Nanobody variants against a Sphingomonas L,D-transpeptidase domain

The target is an L,D-transpeptidase (L,D-TPase) catalytic domain-containing protein from Sphingomonas. The sequence used, which may be one domain of it, is: MAFGDFAWDETGVPAGPIWMRVDLSRQILSVFRGEDEIGTSVILYGQDATPTPTGNFPIRGLETNHRSRNYDAMMPYTLWLTADGVAIHGSNVQQGLATHGCIGVPLAFAQKLFAVAKRGDVVSVVP

The binder is a nanobody of 121 residues, with this starting sequence: QVQLQESGGGLVQPGGSLRLSCAASGFTGDFLLLSWVRQAPGEGREWVSTIFVAVGIIYYADSVEGRFTIARDNVKNTLYLLMDSLKSDDTAVYYCARVVNLPGRRPVTYWGQGTQVTVSS

This is the structural model for those sequences.
């Protein structure tokens, strides 16, 4: 799966809790409904002095379009993970890019994810 | 070898209660999430409830919310489903499922063999 690529298919998947798995070493975000994967995307994440944290994070809030405090970036379809500002959001996911700790996914994928996720849904970030 | 064993099913009258148990053996790691899923005759599987272990967040299907309670006993490594105010549409085989996060791999789901719950007058 190349940078900017994603897959999304909910066909035939029964009702269940939405949750996400972020695999930093593989640079993959997976969206599950119950035991079934309904979406998969390549990600950007933080590798510098602001690494993306690992752990299990209930979504704290959703924001359709957020302007970063640092205003260097717009954050469409933001899903907040931590109180100190780590989120999943839409981004121009290209090879060689990194974030300041947030998890960036392609814009179209972010939109699909935003449509199904809600406050309290768990994001599991693994190294 | 991981084994999941459900118990506590049986025949009960409408309005009655049951407690289902799911004991795990052969596993020494942490589970990511624990679920109850049910299947009525001739039907597809229907998700019932999930607990995310590390954060303690619990979800219920709309059809059971307010009537069923998911719980766990860490000492006994046992998952419970406390079912109150049972109705005939709760009749099904009830399965427990446990998801394990594996490093560098996709999550793996382990299933029990199921326990029958029958609600009839």
């Amino acid at each position: 799966m190349a940078f900017g690529d994603f897959a999304w298919d909910e066909t035939g998947v029964p009702a269940g809790p939405i949750w996400m798995r972020v695999d930093l070493s593989r640079q993959i975000l997976s969206v599950f409904r119950g035991e079934d994967e309904i979406g998969t995307s390549v990600i950007l994440y933080g590798q510098d002095a602001t690494p993306t944290p690992t752990g299990n994070f209930p979504i704290r809030g959703l924001e359709t379009n957020h302007r970063s405090r640092n205003y260097d970036a717009m954050m469409p379809y933001t899903l907040w993970l931590t109180a100190d500002g780590v989120a999943i959001h839409g981004s121009n996911v290209q090879q060689g890019l990194a974030t300041h700790g947030c998890i960036g996914v392609p814009l179209a994928f972010a939109q699909k994810l935003f449509a199904v996720a809600k406050r309290g849904d768990v994001v599991s970030v693994v190294p | 070898q991981v084994q999941l064993q459900e118990s506590g099913g049986g025949l009960v009258q409408p309005g009655g209660s049951l407690r289902l148990s799911c004991a795990a053996s052969g596993f020494t790691g942490d589970f990511l999430l624990l679920s109850w899923v049910r299947q009525a005759p001739g039907e597809g599987r229907e998700w019932v409830s999930t607990i995310f272990v590390a954060v303690g967040i619990i979800y219920y299907a709309d059809s059971v919310e307010g009537r069923f309670t998911i719980a766990r006993d860490n000492v006994k490594n046992t998952l419970y489903l406390l079912m109150d105010s049972l109705k005939s549409d709760d009749t099904a085989v009830y399965y427990c499922a446990r998801v394990v996060n594996l490093p560098g791999r996709r999550p793996v789901t382990y299933w029990g063999q199921g326990t029958q719950v029958t609600v009839s007058s």

Numbering is sequential along each chain and follows no antibody scheme. All structures and changes in binding described here are computed from models of the interface, and none is measured.

The site centers on target strands carrying W19, R21, F32, N56, P58, G120, D121, V122 and S124, together with the loop residues G16, P17 and E35. In the starting design, binder L32 and L33 of CDR1, F52 of CDR2 and P107 of CDR3 gather around target W19. Other CDR2 residues lie against target P17 and P58, while CDR3 hydrogen bonds to target R21 and S124.

The first variant, V55T in CDR2, is predicted to be tolerated, with no clear change in binding. Binder V55 rests against target N56 and P58, and threonine keeps only the P58 contact. The side chains have nearly the same branched shape, which may be why the hydroxyl makes little difference. The starting design remains the best design so far.

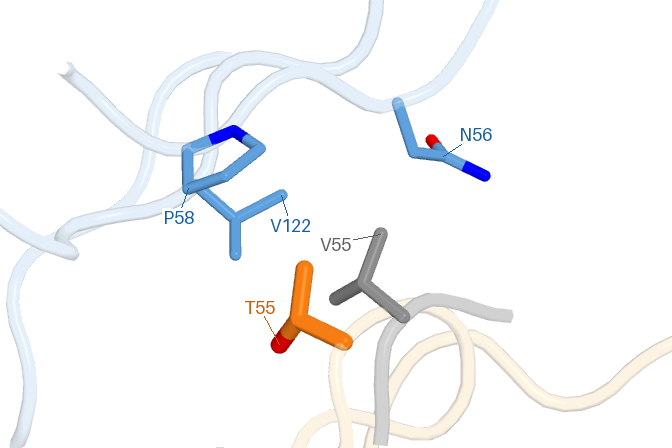
V55T is shown near target N56, P58 and V122, with the old side chain gray, the new one orange and the target's residues blue. Throughout, dashed lines are the polar contacts of just the one model drawn; a bond that most other predictions lack is treated as absent in the text.

With F52I, also in CDR2, predicted affinity falls sharply. Binder F52 lies against target W19 and V122, whereas the isoleucine variant cannot be placed reliably on the target. A likely reason is that a shorter, branched side chain cannot match the broad surface that a phenyl ring offers a tryptophan.

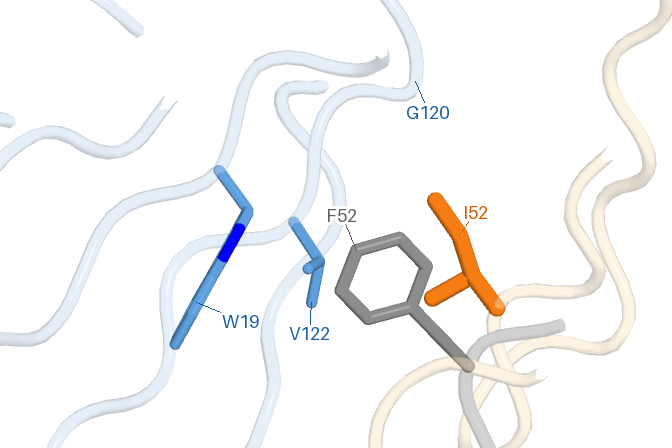
F52I is shown with target W19, G120 and V122.

Together, the CDR3 substitutions A97Y and P107D are predicted to be very damaging. Binder A97 only grazes target E35, while P107 nestles against target W19, R21 and F32. The variant has no dependable modelled arrangement. Aspartate may put a charge against aromatic rings, or tyrosine may not fit where alanine did, but the effects cannot be separated.

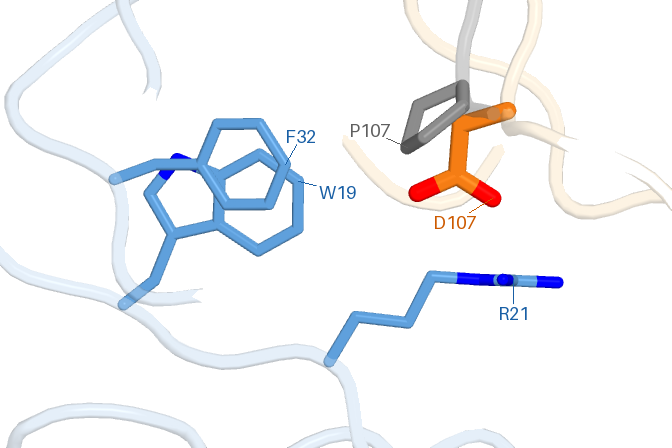
P107D is shown with target W19, R21 and F32.

Predicted binding is weaker with Y59N in CDR2. The binder's tyrosine contacts target P17 and hydrogen bonds to target D121 and the backbone of G120. Asparagine keeps the proline contact but loses the hydrogen bonds, probably because it is too short. Elsewhere some contacts form and others disappear, including that of binder P107 with target W19, so the cost may not be wholly local.

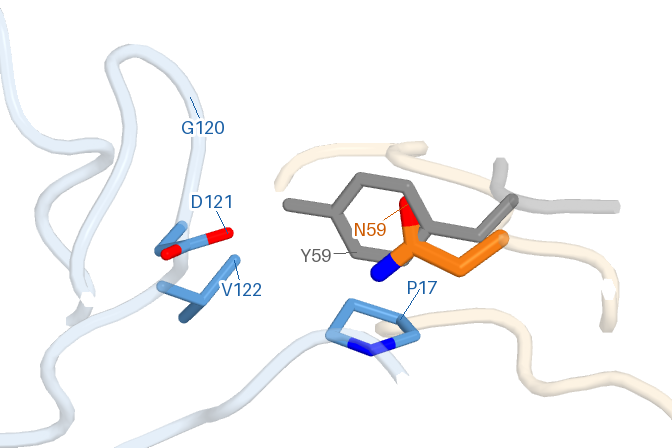
Y59N is shown with target P17, G120, D121 and V122.

Combining L32Y in CDR1 with V55W in CDR2 is predicted to destabilize the complex greatly. Binder L32 touches target W19, and V55 touches target N56 and P58. With the larger rings in place, the modelled complex is too uncertain to assign contacts. Crowding is plausible, though it could arise at either position.

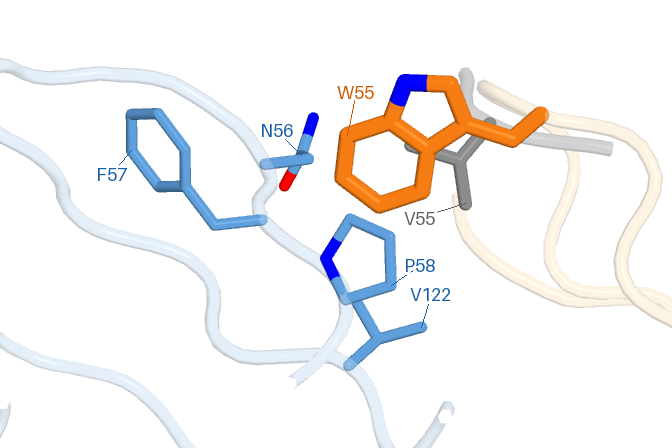
V55W is shown with target N56, F57, P58 and V122.

With F31W and S35N, both in CDR1, predicted affinity rises. Binder position 31 makes no lasting contact with either ring, and position 35 only brushes target E35 before and after. Binder N101 gains packing against target R21, which could reflect an indirect adjustment of the loops, but the contacts do not show which substitution helps. Both are carried forward in the new best design so far.

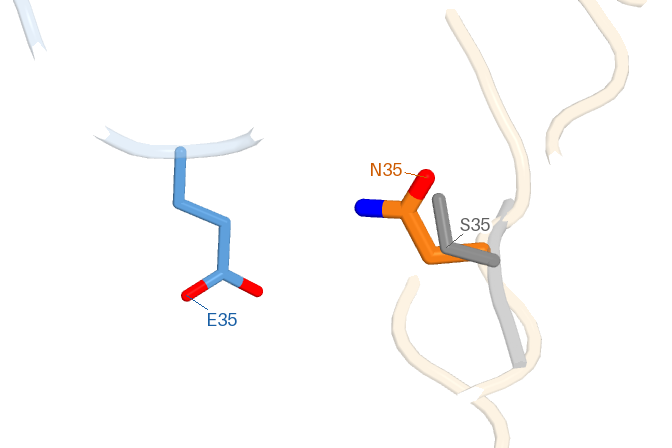
S35N is shown with target E35.

The pair N35T in CDR1 and R105A in CDR3 is expected to hurt. Threonine stays at the fringe of target E35, and alanine keeps the backbone hydrogen bond to target R21, which needs no particular side chain. Farther away, binder Y59 loses its hydrogen bond to target D121, and N101 loses its packing on target R21. These shifts may contribute, but neither substitution can be singled out.

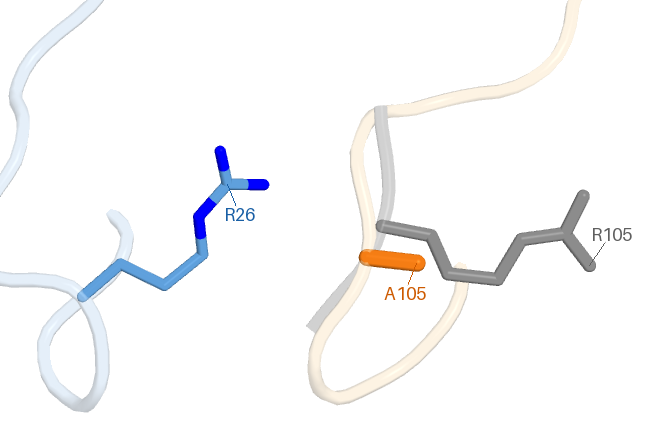
R105A is shown with target R26.

Predicted affinity falls when W31F in CDR1 is combined with V108Q in CDR3. Neither binder position holds a steady contact with the target in either form. Binder N35 even gains a hydrogen bond to target E35, so the contacts do not explain the loss. W31 and V108 stay in the best design so far.

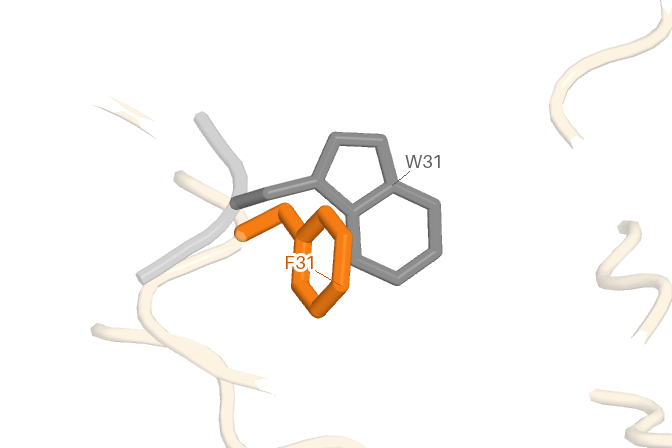
W31F is shown, with no target residue near enough to draw.

R106K in CDR3 gives weaker predicted binding. The binder's arginine forms a salt bridge with target E37, whereas lysine makes only glancing contact with target R21, R26 and E37. Because the charge is unchanged, the difference probably lies in arginine's longer reach and its flat guanidinium group, which pairs well with a carboxylate.

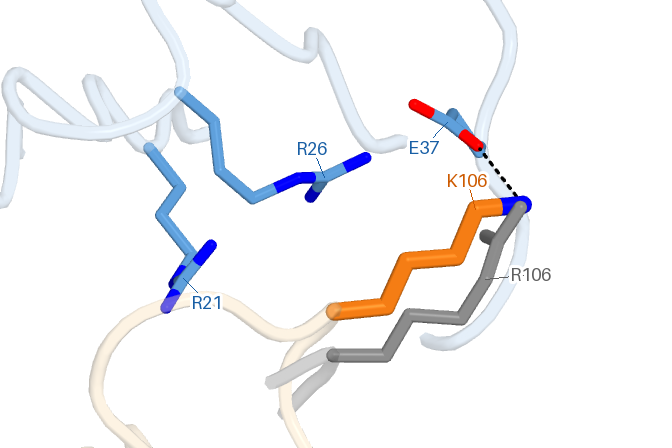
R106K is shown with target R21, R26 and E37.

L32F in CDR1 is predicted to stabilize the complex. Leucine contacts target W19, and phenylalanine keeps that contact while extending to target S124, suggesting that a flat ring covers these strands more fully. Binder F52 also gains contact with target P17, and target E35 gains a hydrogen bond from binder N35 and packing from T109. The bond from binder Y59 to target D121 and the packing of binder N101 on target R21 are lost. L32F joins F31W and S35N in the best design so far.

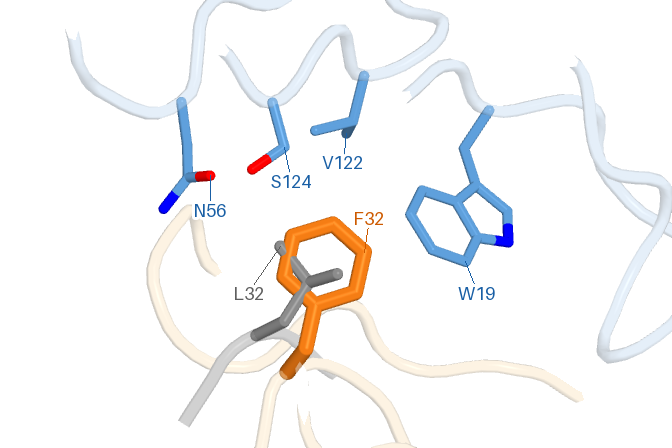
L32F is shown with target W19, N56, V122 and S124.

In CDR2, V55Y is expected to hurt binding. Tyrosine keeps valine's contact with target P58 and adds a hydrogen bond to the backbone of target N56, so the contacts alone do not account for the result. Taken with the tolerated threonine and the damaging variant containing tryptophan, it suggests that this binder position prefers a compact side chain.

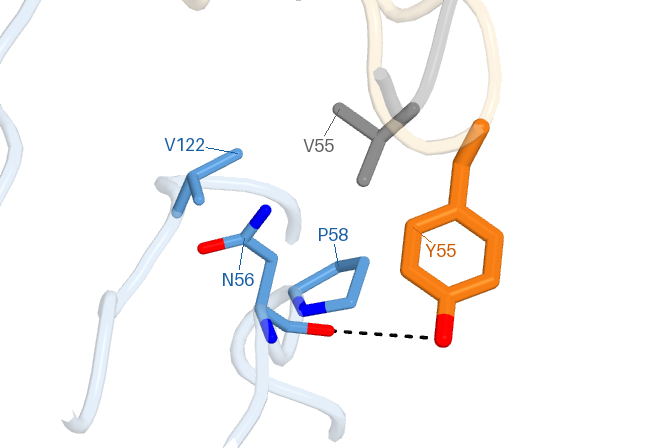
V55Y is shown with target N56, P58 and V122.

Predicted binding is stronger with W31F in CDR1 and I57V in CDR2. Binder position 31 again has no stable contact. At binder position 57, isoleucine touches target P58, while valine touches both P58 and V122, and nearby binder Y59 regains its hydrogen bond to target D121. The smaller residue may let CDR2 settle closer, although no variant tests it alone. Both substitutions are carried forward, returning position 31 to its starting phenylalanine.

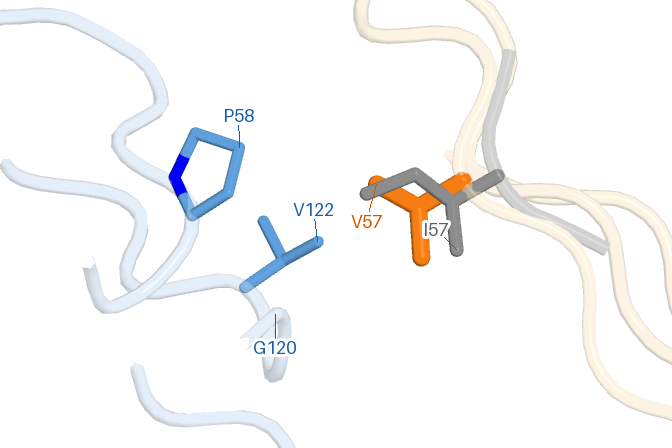
I57V is shown with target P58, G120 and V122.

N35S in CDR1 with V53P in CDR2 leaves predicted affinity about the same. Serine gives up the hydrogen bond to target E35, and binder position 53 has no persistent contact either way. Binder F52 also loses contact with target P17, and binder G104 loses its backbone hydrogen bond to target R26. These interactions appear dispensable here, unless the proline compensates for them. Neither substitution is kept.

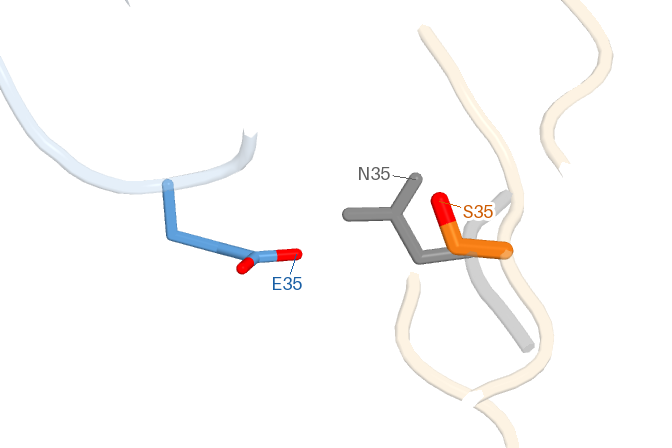
N35S is shown with target E35.

V99I in CDR3 is predicted to be tolerated, without a clear gain. Valine does not steadily reach the target, while the longer isoleucine meets target E35. A nonpolar contact with a charged loop residue probably offers little, and the best design so far keeps V99.

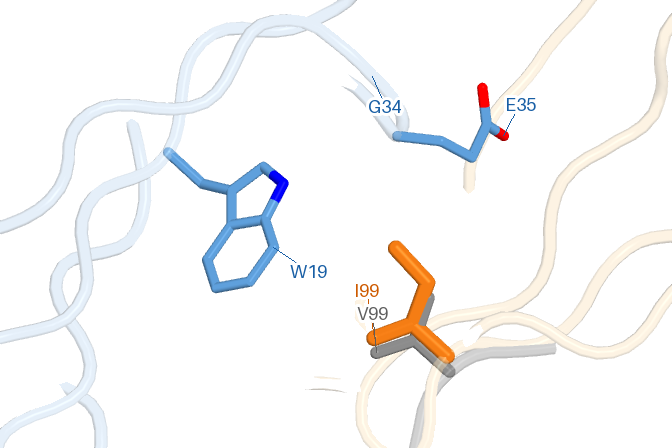
V99I is shown with target W19, G34 and E35.

With F32M in CDR1 and A97R in CDR3, predicted binding is much weaker. In the best design so far, binder F32 spans target W19, V122 and S124, and methionine retains only W19. Arginine turns alanine's marginal contact with target E35 into packing and a salt bridge, while binder N35 loses its hydrogen bond to that glutamate. Binder W47 and F52 also lose contact with target A15 and P17, respectively. Lost ring coverage or crowding by arginine could be responsible, and the new salt bridge does not rescue the pair.

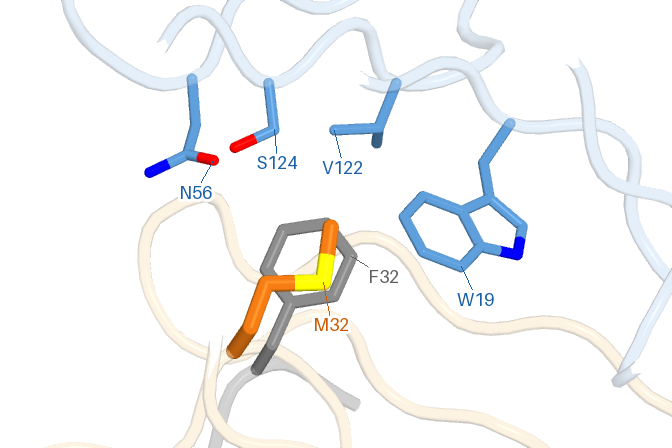
Binder F32M is shown with target W19, N56, V122 and S124.

F52L in CDR2 is predicted to be highly damaging. Phenylalanine bridges target P17, W19 and V122, but leucine reaches only V122. Other contacts rearrange, with binder V57 leaving target V122 and binder G104 losing its bond to target R26. Since isoleucine also fares badly here, hydrophobicity alone seems insufficient, and the size and flatness of the ring probably matter.

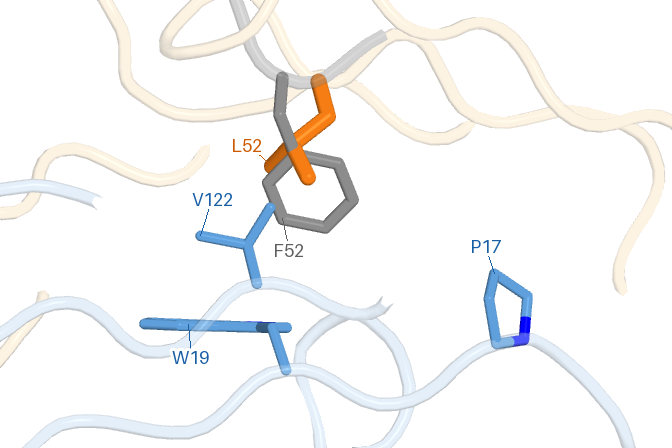
F52L is shown with target P17, W19 and V122.

Predicted affinity falls steeply with N101W and T109Y, both in CDR3. Binder N101 hydrogen bonds to target R21 and S124, and T109 sits against target E35. No trustworthy binding arrangement emerges for the variant. Tryptophan cannot reproduce the bonding of asparagine's amide, and either new ring may be too bulky, so the cause remains unresolved.

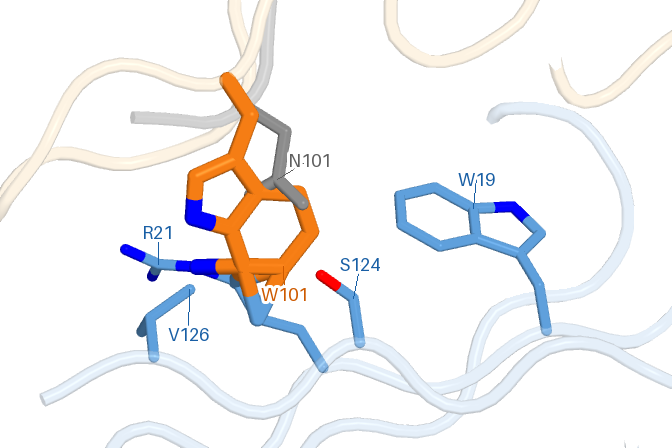
N101W is shown with target W19, R21, S124 and V126.

The best design overall carries L32F, S35N and I57V relative to the start. Its predicted binding is much stronger than that of the starting design, and its interface is modelled with confidence. Its sequence is: QVQLQESGGGLVQPGGSLRLSCAASGFTGDFFLLNWVRQAPGEGREWVSTIFVAVGVIYYADSVEGRFTIARDNVKNTLYLLMDSLKSDDTAVYYCARVVNLPGRRPVTYWGQGTQVTVSS

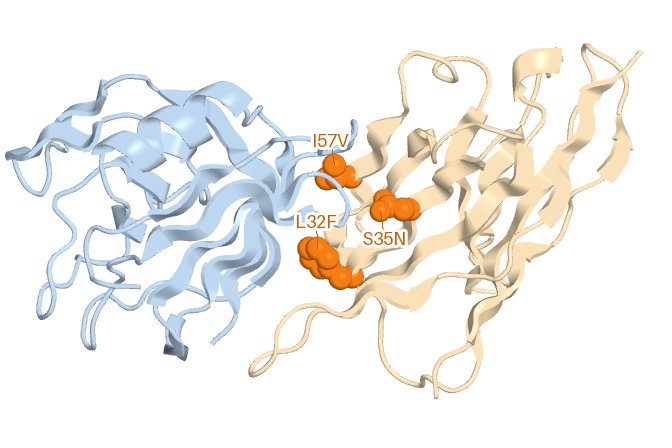
The whole final complex is shown with the target pale blue, the binder pale orange and the side chains that differ from the start as orange spheres.

The predictions favor a binder that covers target W19 and V122 with aromatic rings. Phenylalanine at binder positions 32 and 52 has the clearest support, outperforming leucine at each. Beside target P58, they favor compact side chains: valine or threonine at binder position 55 and, less certainly, valine at 57. Binder position 59 prefers tyrosine, which can lie on target P17 and reach D121. Position 106 prefers arginine to lysine, although its salt bridge with target E37 is not a steady feature of the final complex.

In CDR3, the favored design keeps N101 bonded to target R21 and S124, the loop backbone bonded to target R21, and P107 against target W19, R21 and F32, though N101 and P107 are tested only in paired substitutions. The predictions argue against aliphatic replacements for the binder's rings at 32 and 52, bulk at 55 and, more tentatively, a large ring at 101 or a charge at 107. They give little reason to pursue extra contacts with target E35, especially at the expense of packing around target W19.